Biochemist: The target is a blue (type 1) copper domain-containing protein from Hyphomicrobiales, possibly just one domain of it: MVVIDQIDRMFDRKAVAMEKGDTLRFTNRDEFLHQIYVETDGFSFDSDEQAPGEVIDVTFPRQGDYEVRCGIHPRMSLAVSVE

The starting binder is a nanobody: QVQLQESGGGLVQAGGSLRLSCAASGYTDILSIMGWYRQAPGKEREFVAAIKRSGSAVYADSVKGRFTISRDNAKNTVYLQMNSLKPEDTAVYYCAAYDRYRKSLSYWGQGTQVTVSS

Here is the predicted structure of the unmutated complex.
């Protein structure tokens, strides 16, 4: 399991590598809503609005490269490489 | 423009149950996610549970399987059913709601005390 923090309208890193079956855990450390959104090549995930302190777990189904975005703050992006 | 009022707190023995309510009034059509937070003495406030406009519920790991959040949209009321209570659940429980248009604006209740005796 890898933890990714959201704070100051940013993910805490630009990229992350993981193995198939591993989980990304997204925190919300801001005092406002976030949203975990993925729309990549046959995989879609939308957490809906994520409250402060709520965690969202995402497991990617296949090897490949994915982009995680915040649906509320469009400049937020995290590259995910699943091996 | 939105006011939140919690009720249902009290003293209960470990293993017991309580049901909290949070009634929203005012311009409630602007509300999106509603939820519960708690703060024990000397600790930071922590997330407990939330319910989305869609009806989807999410929980902190420490309460999964014991607490259930639900929403009555006609009454603009959110409930927290707390079962199998433990002394570590002792805290002031706060209702919170978020503005669906502004995303950064939140409303808070004044809190209701839950005390779980062993």
């Amino acid at each position: 399991m890898v933890v990714i923090d959201q704070i100051d309208r940013m993910f805490d890193r630009k990229a992350v590598a993981m193995e198939k079956g591993d989980t990304l855990r997204f925190t919300n450390r801001d005092e406002f809503l976030h949203q975990i959104y993925v729309e990549t090549d046959g995989f879609s995930f939308d957490s809906d609005e994520q409250a402060p302190g709520e965690v969202i777990d995402v497991t990617f189904p296949r090897q490949g490269d994915y982009e995680v975005r915040c649906g509320i703050h469009p400049r937020m992006s995290l590259a995910v490489s699943v091996e | 423009q939105v006011q939140l009022q919690e009720s249902g707190g009290g003293l209960v023995q470990a293993g017991g149950s309580l049901r909290l309510s949070c009634a929203a009034s005012g311009y409630t059509d602007i509300l999106s996610i509603m939820g519960w937070y708690r703060q024990a003495p000397g600790k930071e406030r922590e997330f407990v549970a939330a319910i989305k406009r869609s009806g989807s519920a999410v929980y902190a790991d420490s309460v999964k399987g014991r607490f259930t959040i639900s929403r009555d949209n006609a009454k603009n009321t959110v409930y927290l059913q707390m079962n199998s209570l433990k002394p570590e659940d002792t805290a002031v429980y706060y209702c919170a709601a978020y503005d669906r248009y502004r995303k950064s604006l939140s409303y808070w209740g004044q809190g209701t005390q839950v005390t779980v005796s062993s």

Where do they meet?

Structural biologist: Mostly on the target's loops, where an acidic stretch carrying Asp48, Glu49 and Glu54 lies near hydrophobic Leu33, Pro52 and Ile72. Numbering is sequential along each chain, not by an antibody scheme. Every structure and outcome here is an in silico prediction from a model's assessment of the interface, not a measurement.

The nanobody's CDR1 and CDR3 reach Leu33 and Glu49, while CDR2 faces Asp48 and Glu54. Its framework contributes too: Tyr37 meets target Pro52, Phe47 covers Gly53 and Glu54, and Asp61 pairs with Arg25. This design is our initial reference, and each mutant is built on and compared with the best so far.

Biochemist: What does Y98Q do in CDR3?

Structural biologist: It is predicted to impair binding severely. The binder's Tyr98 rests against target Leu33 and Pro52, and with glutamine the model cannot place the nanobody reliably. A flexible amide is probably a poor substitute for a broad ring on that nonpolar surface.

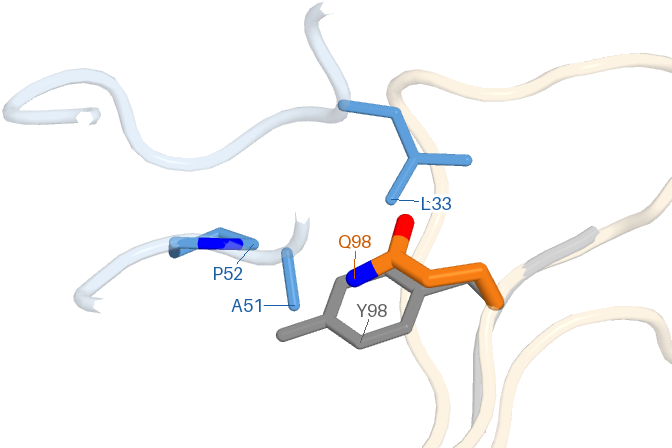
Y98Q laid onto the reference pose near Leu33, Ala51 and Pro52, with the old side chain gray, the new one orange and target residues blue. Throughout, dashed lines are the polar contacts of just the one model drawn; the text goes by what most predictions agree on, which may be fewer bonds.

Biochemist: And K103P, in the same loop?

Structural biologist: That is predicted to be neutral. Proline gives up the lysine's salt bridge to target Glu49 but still touches Ile72, so the bridge seems dispensable here. The reference keeps its lysine.

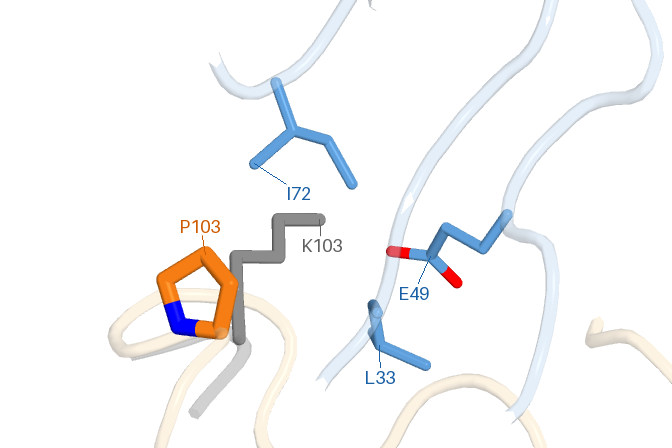
K103P with target Leu33, Glu49 and Ile72.

Biochemist: How about Y98K?

Structural biologist: The calculation strongly disfavors it, and no dependable binding arrangement emerges. Although the site is acidic overall, this position faces target Leu33 and Pro52, which offer a charge no partner.

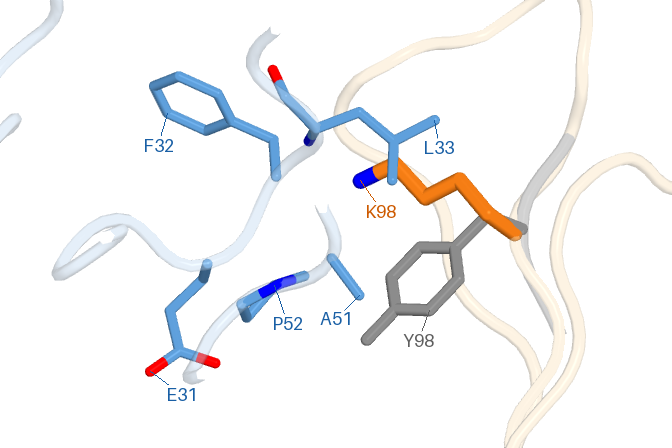
Y98K laid onto the reference pose, with target residues including Leu33 and Pro52.

Biochemist: Suppose S32R and I33P in CDR1 are combined with K103R.

Structural biologist: The mutant is predicted to be deleterious. The binder's Ser32 hydrogen-bonds to target Glu49, whereas arginine only grazes Glu49 and Leu33. Proline keeps the isoleucine's contact with Leu33 but loses Ala51, and Arg103 trades Glu49 and Ile72 for a hydrogen bond to His73. A weaker hold on Glu49 may matter, but no single substitution can be blamed.

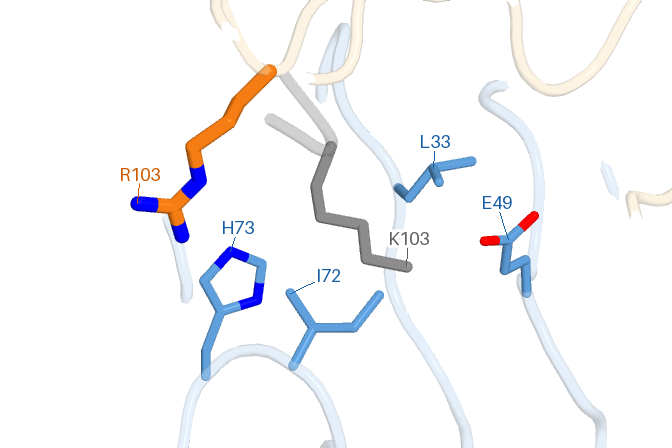
K103R from this mutant, with target Leu33, Glu49, Ile72 and His73.

Biochemist: What about S32E alone?

Structural biologist: It is predicted to be highly deleterious, leaving the docking uncertain. A hydroxyl that bonds to target Glu49 becomes a carboxylate, so repulsion between like charges is a likely cause.

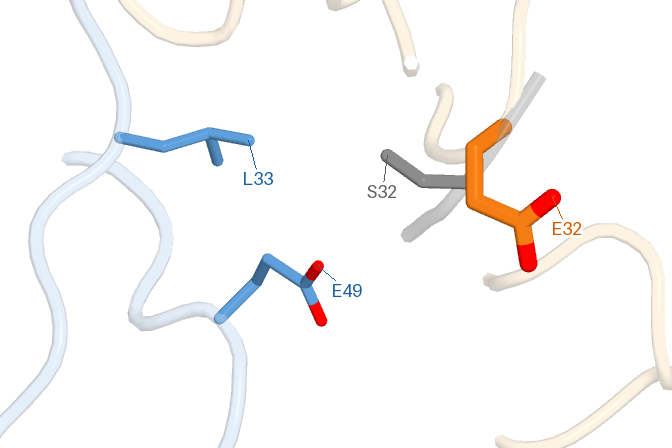
S32E with target Leu33 and Glu49.

Biochemist: In CDR2, what does V58N do?

Structural biologist: It is predicted to improve binding. Valine simply lies against target Glu54. Asparagine keeps that contact and hydrogen-bonds to both Glu54 and the Val55 backbone, so a small amide appears to suit this polar spot. Meanwhile the binder's Ile33 shifts from Ala51 to Glu49, adding a backbone hydrogen bond, and Lys52 loses its bond to the Glu49 backbone. This mutant becomes the reference.

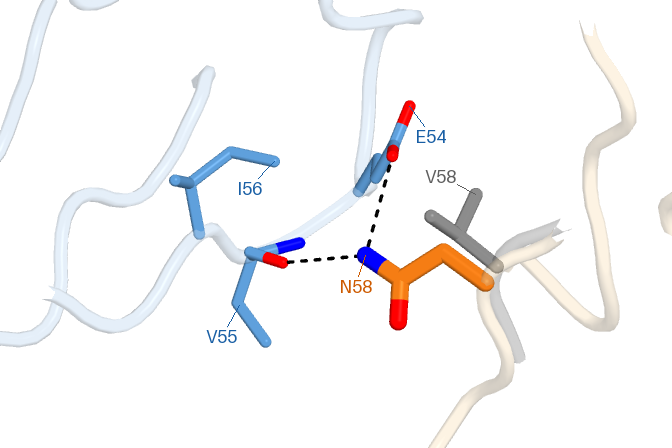
V58N with target Glu54, Val55 and Ile56.

Biochemist: With Asn58 in place, how does Y98F fare?

Structural biologist: It is disfavored by the calculation. Phenylalanine still covers target Leu33 and Pro52, so the ring's own contacts don't explain why. Elsewhere, the binder's Ile33 and Lys103 lose their polar links to Glu49, while Arg100 gains a salt bridge to Asp48. Removing the hydroxyl may subtly alter how the loops sit.

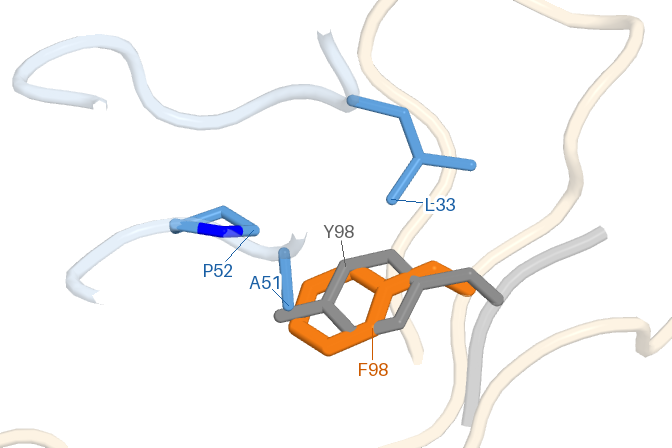
Y98F with target Leu33, Ala51 and Pro52.

Biochemist: And next door, D99Y?

Structural biologist: Binding is predicted to be sharply impaired, with no trustworthy model of the complex. The binder's Asp99 only brushes target Leu33, so direct contacts say little. It may help shape CDR3.

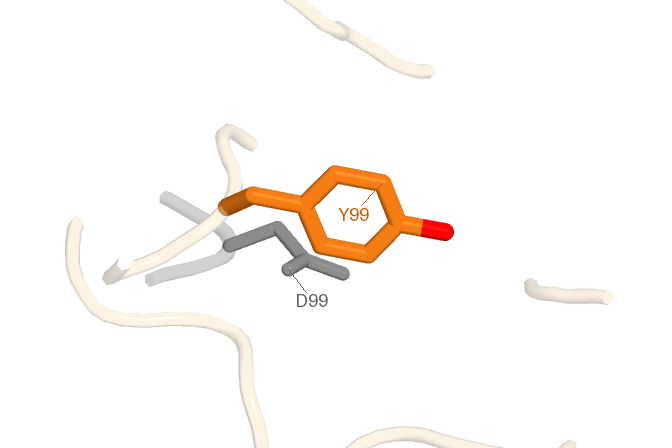
D99Y, with no target residue close enough to be drawn.

Biochemist: What if S32G, K52R and N58L come together?

Structural biologist: The calculation heavily disfavors the combination and finds no convincing placement. Glycine lacks the hydroxyl that bonds to target Glu49, and leucine cannot reproduce the asparagine's hydrogen bonds. Arginine keeps the positive charge facing Glu54 but changes its shape. Their effects cannot be separated here.

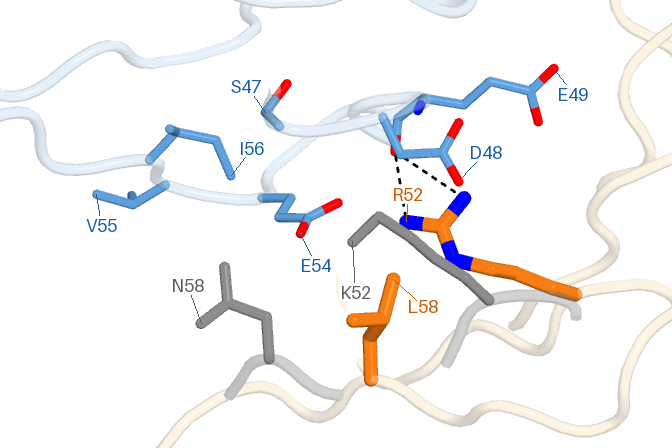
K52R and N58L, with target residues including Asp48, Glu49, Glu54 and Val55.

Biochemist: And I33R with N58G and Y98F?

Structural biologist: That mutant is predicted to impair binding greatly. The binder's Arg33 bonds to the target's Glu49 backbone and bridges to Glu54, but leaves Leu33. Gly58 loses the asparagine's hydrogen bonds and hardly reaches Glu54, while Phe98 keeps the ring contacts. New salt bridges, including Lys52 to Asp48, apparently cannot make up for the combined losses.

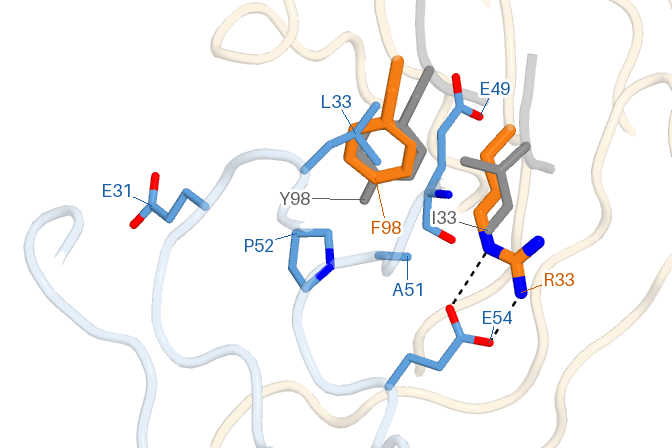
I33R and Y98F, with target residues including Leu33, Glu49, Pro52 and Glu54.

Biochemist: What happens with N58W?

Structural biologist: It is predicted to be very deleterious, and the nanobody's position becomes uncertain. The bulky indole probably cannot fit where the amide bonds to target Glu54 and Val55.

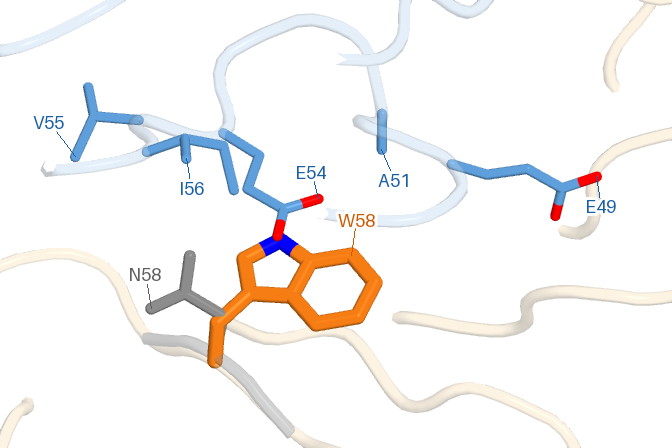
N58W laid onto the reference pose, with target residues including Glu54, Val55 and Ile56.

Biochemist: How does K52R do by itself?

Structural biologist: The calculation favors it. Like lysine, arginine lies along target Asp48 and forms a salt bridge with Glu54, but it also hydrogen-bonds to the Glu49 backbone. Its broad guanidinium group can plausibly serve several acceptors at once. So the earlier mutant containing it probably suffered from the accompanying substitutions. The reference now carries Arg52 and Asn58.

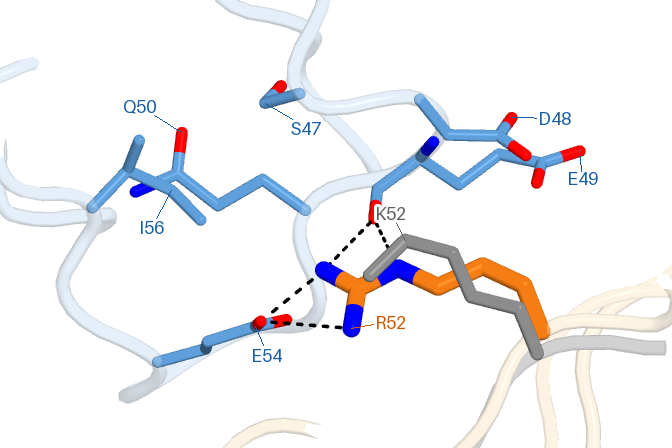
K52R with target residues including Asp48, Glu49 and Glu54.

Biochemist: What about D99K?

Structural biologist: It is predicted to impair binding. Lysine, like aspartate, only skims target Leu33, but the binder's Lys103 loses its salt bridge to Glu49. As with tyrosine here, an indirect effect on the loop seems likely.

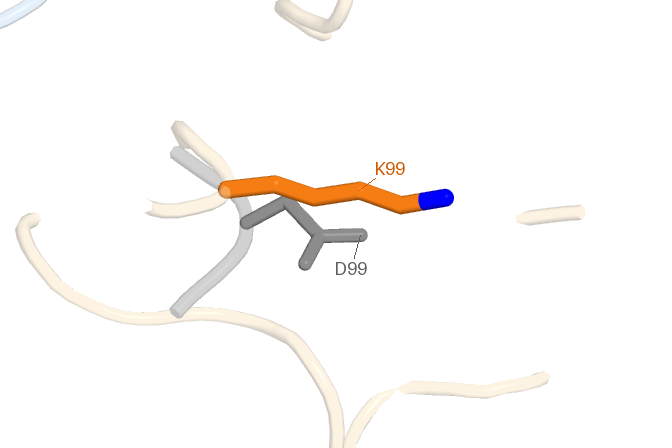
D99K, with no target residue near enough to be shown.

Biochemist: And I33V in CDR1?

Structural biologist: The calculation is essentially indifferent to it. Valine keeps the contacts with target Leu33 and Glu49. The binder's Arg52 gains contact with Glu49, its Ser54 bonds to Asp48 and its Arg100 to Gln35, but Lys103 lets go of Leu33 and Glu49. These changes seem to cancel, and the reference stands.

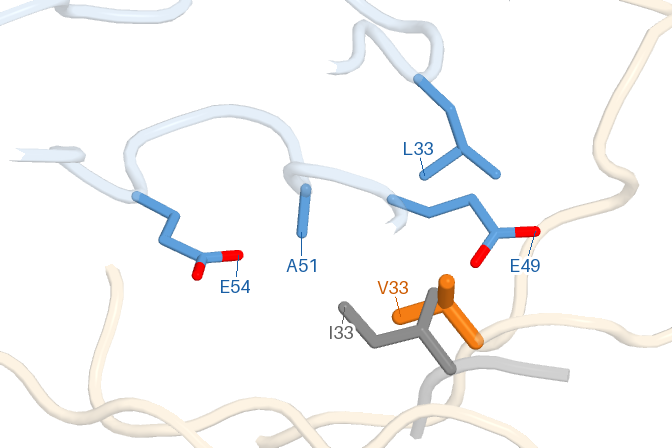
I33V with target Leu33, Glu49, Ala51 and Glu54.

Biochemist: Suppose I33V is joined by K103P and S106R.

Structural biologist: Together they are predicted to be beneficial. The binder's Ser106 has no lasting target contact, whereas Arg106 lies against Glu31, forming a salt bridge and a bond to its backbone. Pro103 exchanges the lysine's contacts with Leu33, Ile72 and Glu49 for target Phe32. Val33 retains its partners, and CDR2 adds hydrogen bonds to Ser47 and Asp48. Reaching Glu31 is an attractive explanation, but S106R is never assessed alone. All three substitutions enter the reference.

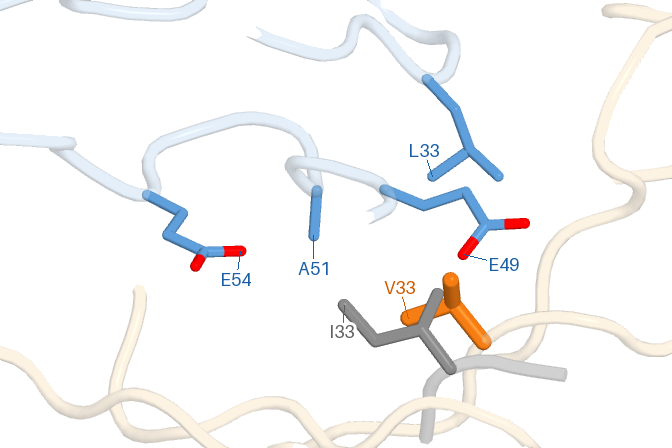
I33V from this mutant, with target Leu33, Glu49, Ala51 and Glu54.

Biochemist: What does the reversal V33I do in that setting?

Structural biologist: It is predicted to be deleterious. Either side chain touches target Leu33 and Glu49, but with isoleucine the binder's Arg52 loses its Ser47 bond and some contact with Glu49, and its Ser54 releases Asp48. Pro103 gains contacts with Leu33 and Ile72, apparently not enough. Valine may let CDR2 settle closer, so a substitution that is neutral in one background matters in another.

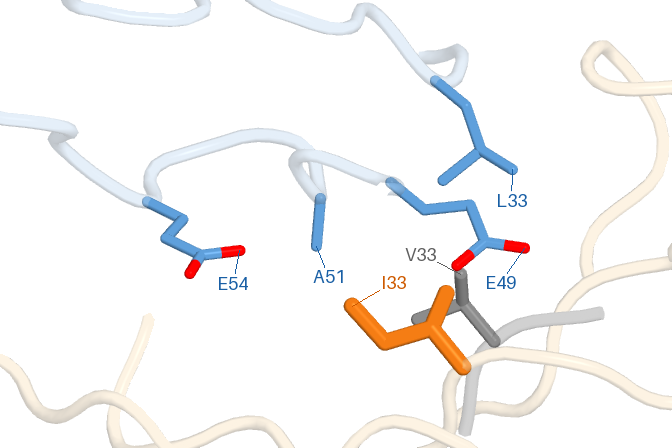
V33I with target Leu33, Glu49, Ala51 and Glu54.

Biochemist: How about R100A in CDR3?

Structural biologist: The calculation disfavors it. In the reference, Arg100 bridges to target Glu49, hydrogen-bonds to Gln35 and the Gly71 backbone, and leans on Ile72. Alanine maintains none of this. The binder's Tyr101 also loses Ile72, and Arg106 its bond to the Glu31 backbone, suggesting that Arg100 helps position the whole loop.

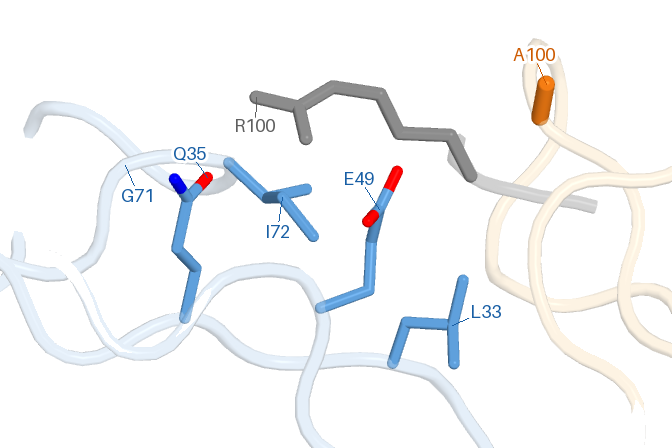
R100A with target Leu33, Gln35, Glu49, Gly71 and Ile72.

Biochemist: And S32V?

Structural biologist: It is predicted to be neutral. In this reference the binder's Ser32 makes only glancing contact with target Leu33 and Glu49. Valine rests against Glu49, and the binder's Ser56 gains a bond to Asp48 as Arg52 loses its bond to Ser47. The trade looks even, and serine stays.

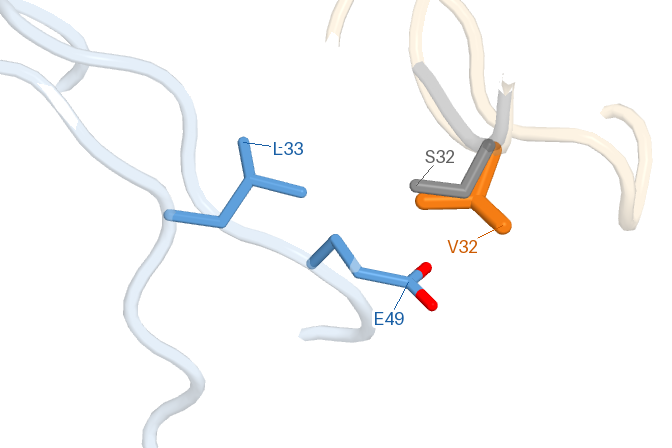
S32V with target Leu33 and Glu49.

Biochemist: What about V33R, R52K and R100V together?

Structural biologist: They are predicted to impair binding drastically, and no reliable complex results. The mutant puts a long, charged side chain beside target Leu33 and removes the arginines that engage Glu49 from CDR2 and CDR3. Each change could hurt, but their shares are unknown.

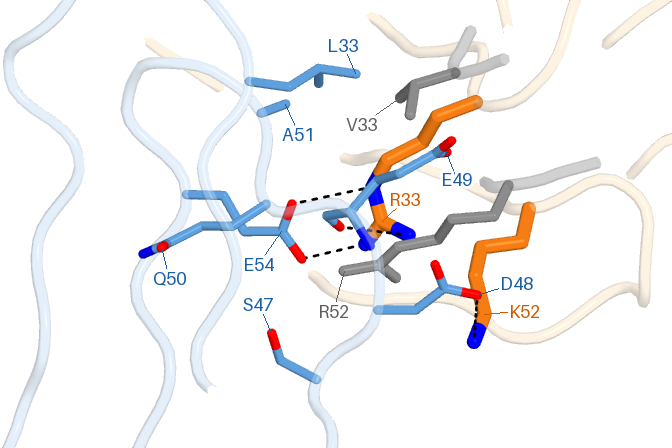
R52K and V33R, with target residues including Leu33, Asp48, Glu49 and Glu54.

Biochemist: Which design comes out best overall?

Structural biologist: The one carrying I33V, K52R, V58N, K103P and S106R. It is predicted to bind far better than the starting nanobody, and its interface is modelled with confidence. Its sequence is: QVQLQESGGGLVQAGGSLRLSCAASGYTDILSVMGWYRQAPGKEREFVAAIRRSGSANYADSVKGRFTISRDNAKNTVYLQMNSLKPEDTAVYYCAAYDRYRPSLRYWGQGTQVTVSS

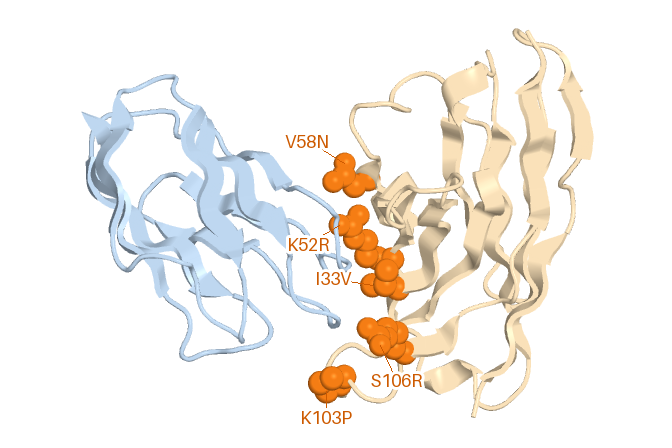
The whole final complex, with the target pale blue, the binder pale orange and side chains that differ from the start as orange spheres.

Biochemist: So what does this target want from a binder?

Structural biologist: The predictions favor well-placed arginines against its acidic residues: binder position 52 for Asp48, Glu49 and Glu54, position 100 for Glu49 and its surroundings, and possibly position 106 for Glu31. At position 58 they favor a small amide that bonds to target Glu54 and the Val55 backbone.

For target Leu33 and Pro52, they favor tyrosine at binder position 98, even over phenylalanine, and a compact hydrophobic residue at 33, with valine preferred alongside Pro103 and Arg106. The framework contacts from Tyr37, Phe47 and Asp61 persist, though no mutant probes them.

They disfavor glutamate at binder position 32, glutamine or lysine at 98, tryptophan at 58, and stripping the side chain from Arg100. They also favor leaving Asp99 alone, despite its minimal contact. Positive charge appears useful where it reaches an acidic partner without giving up a hydrophobic contact or disturbing a loop.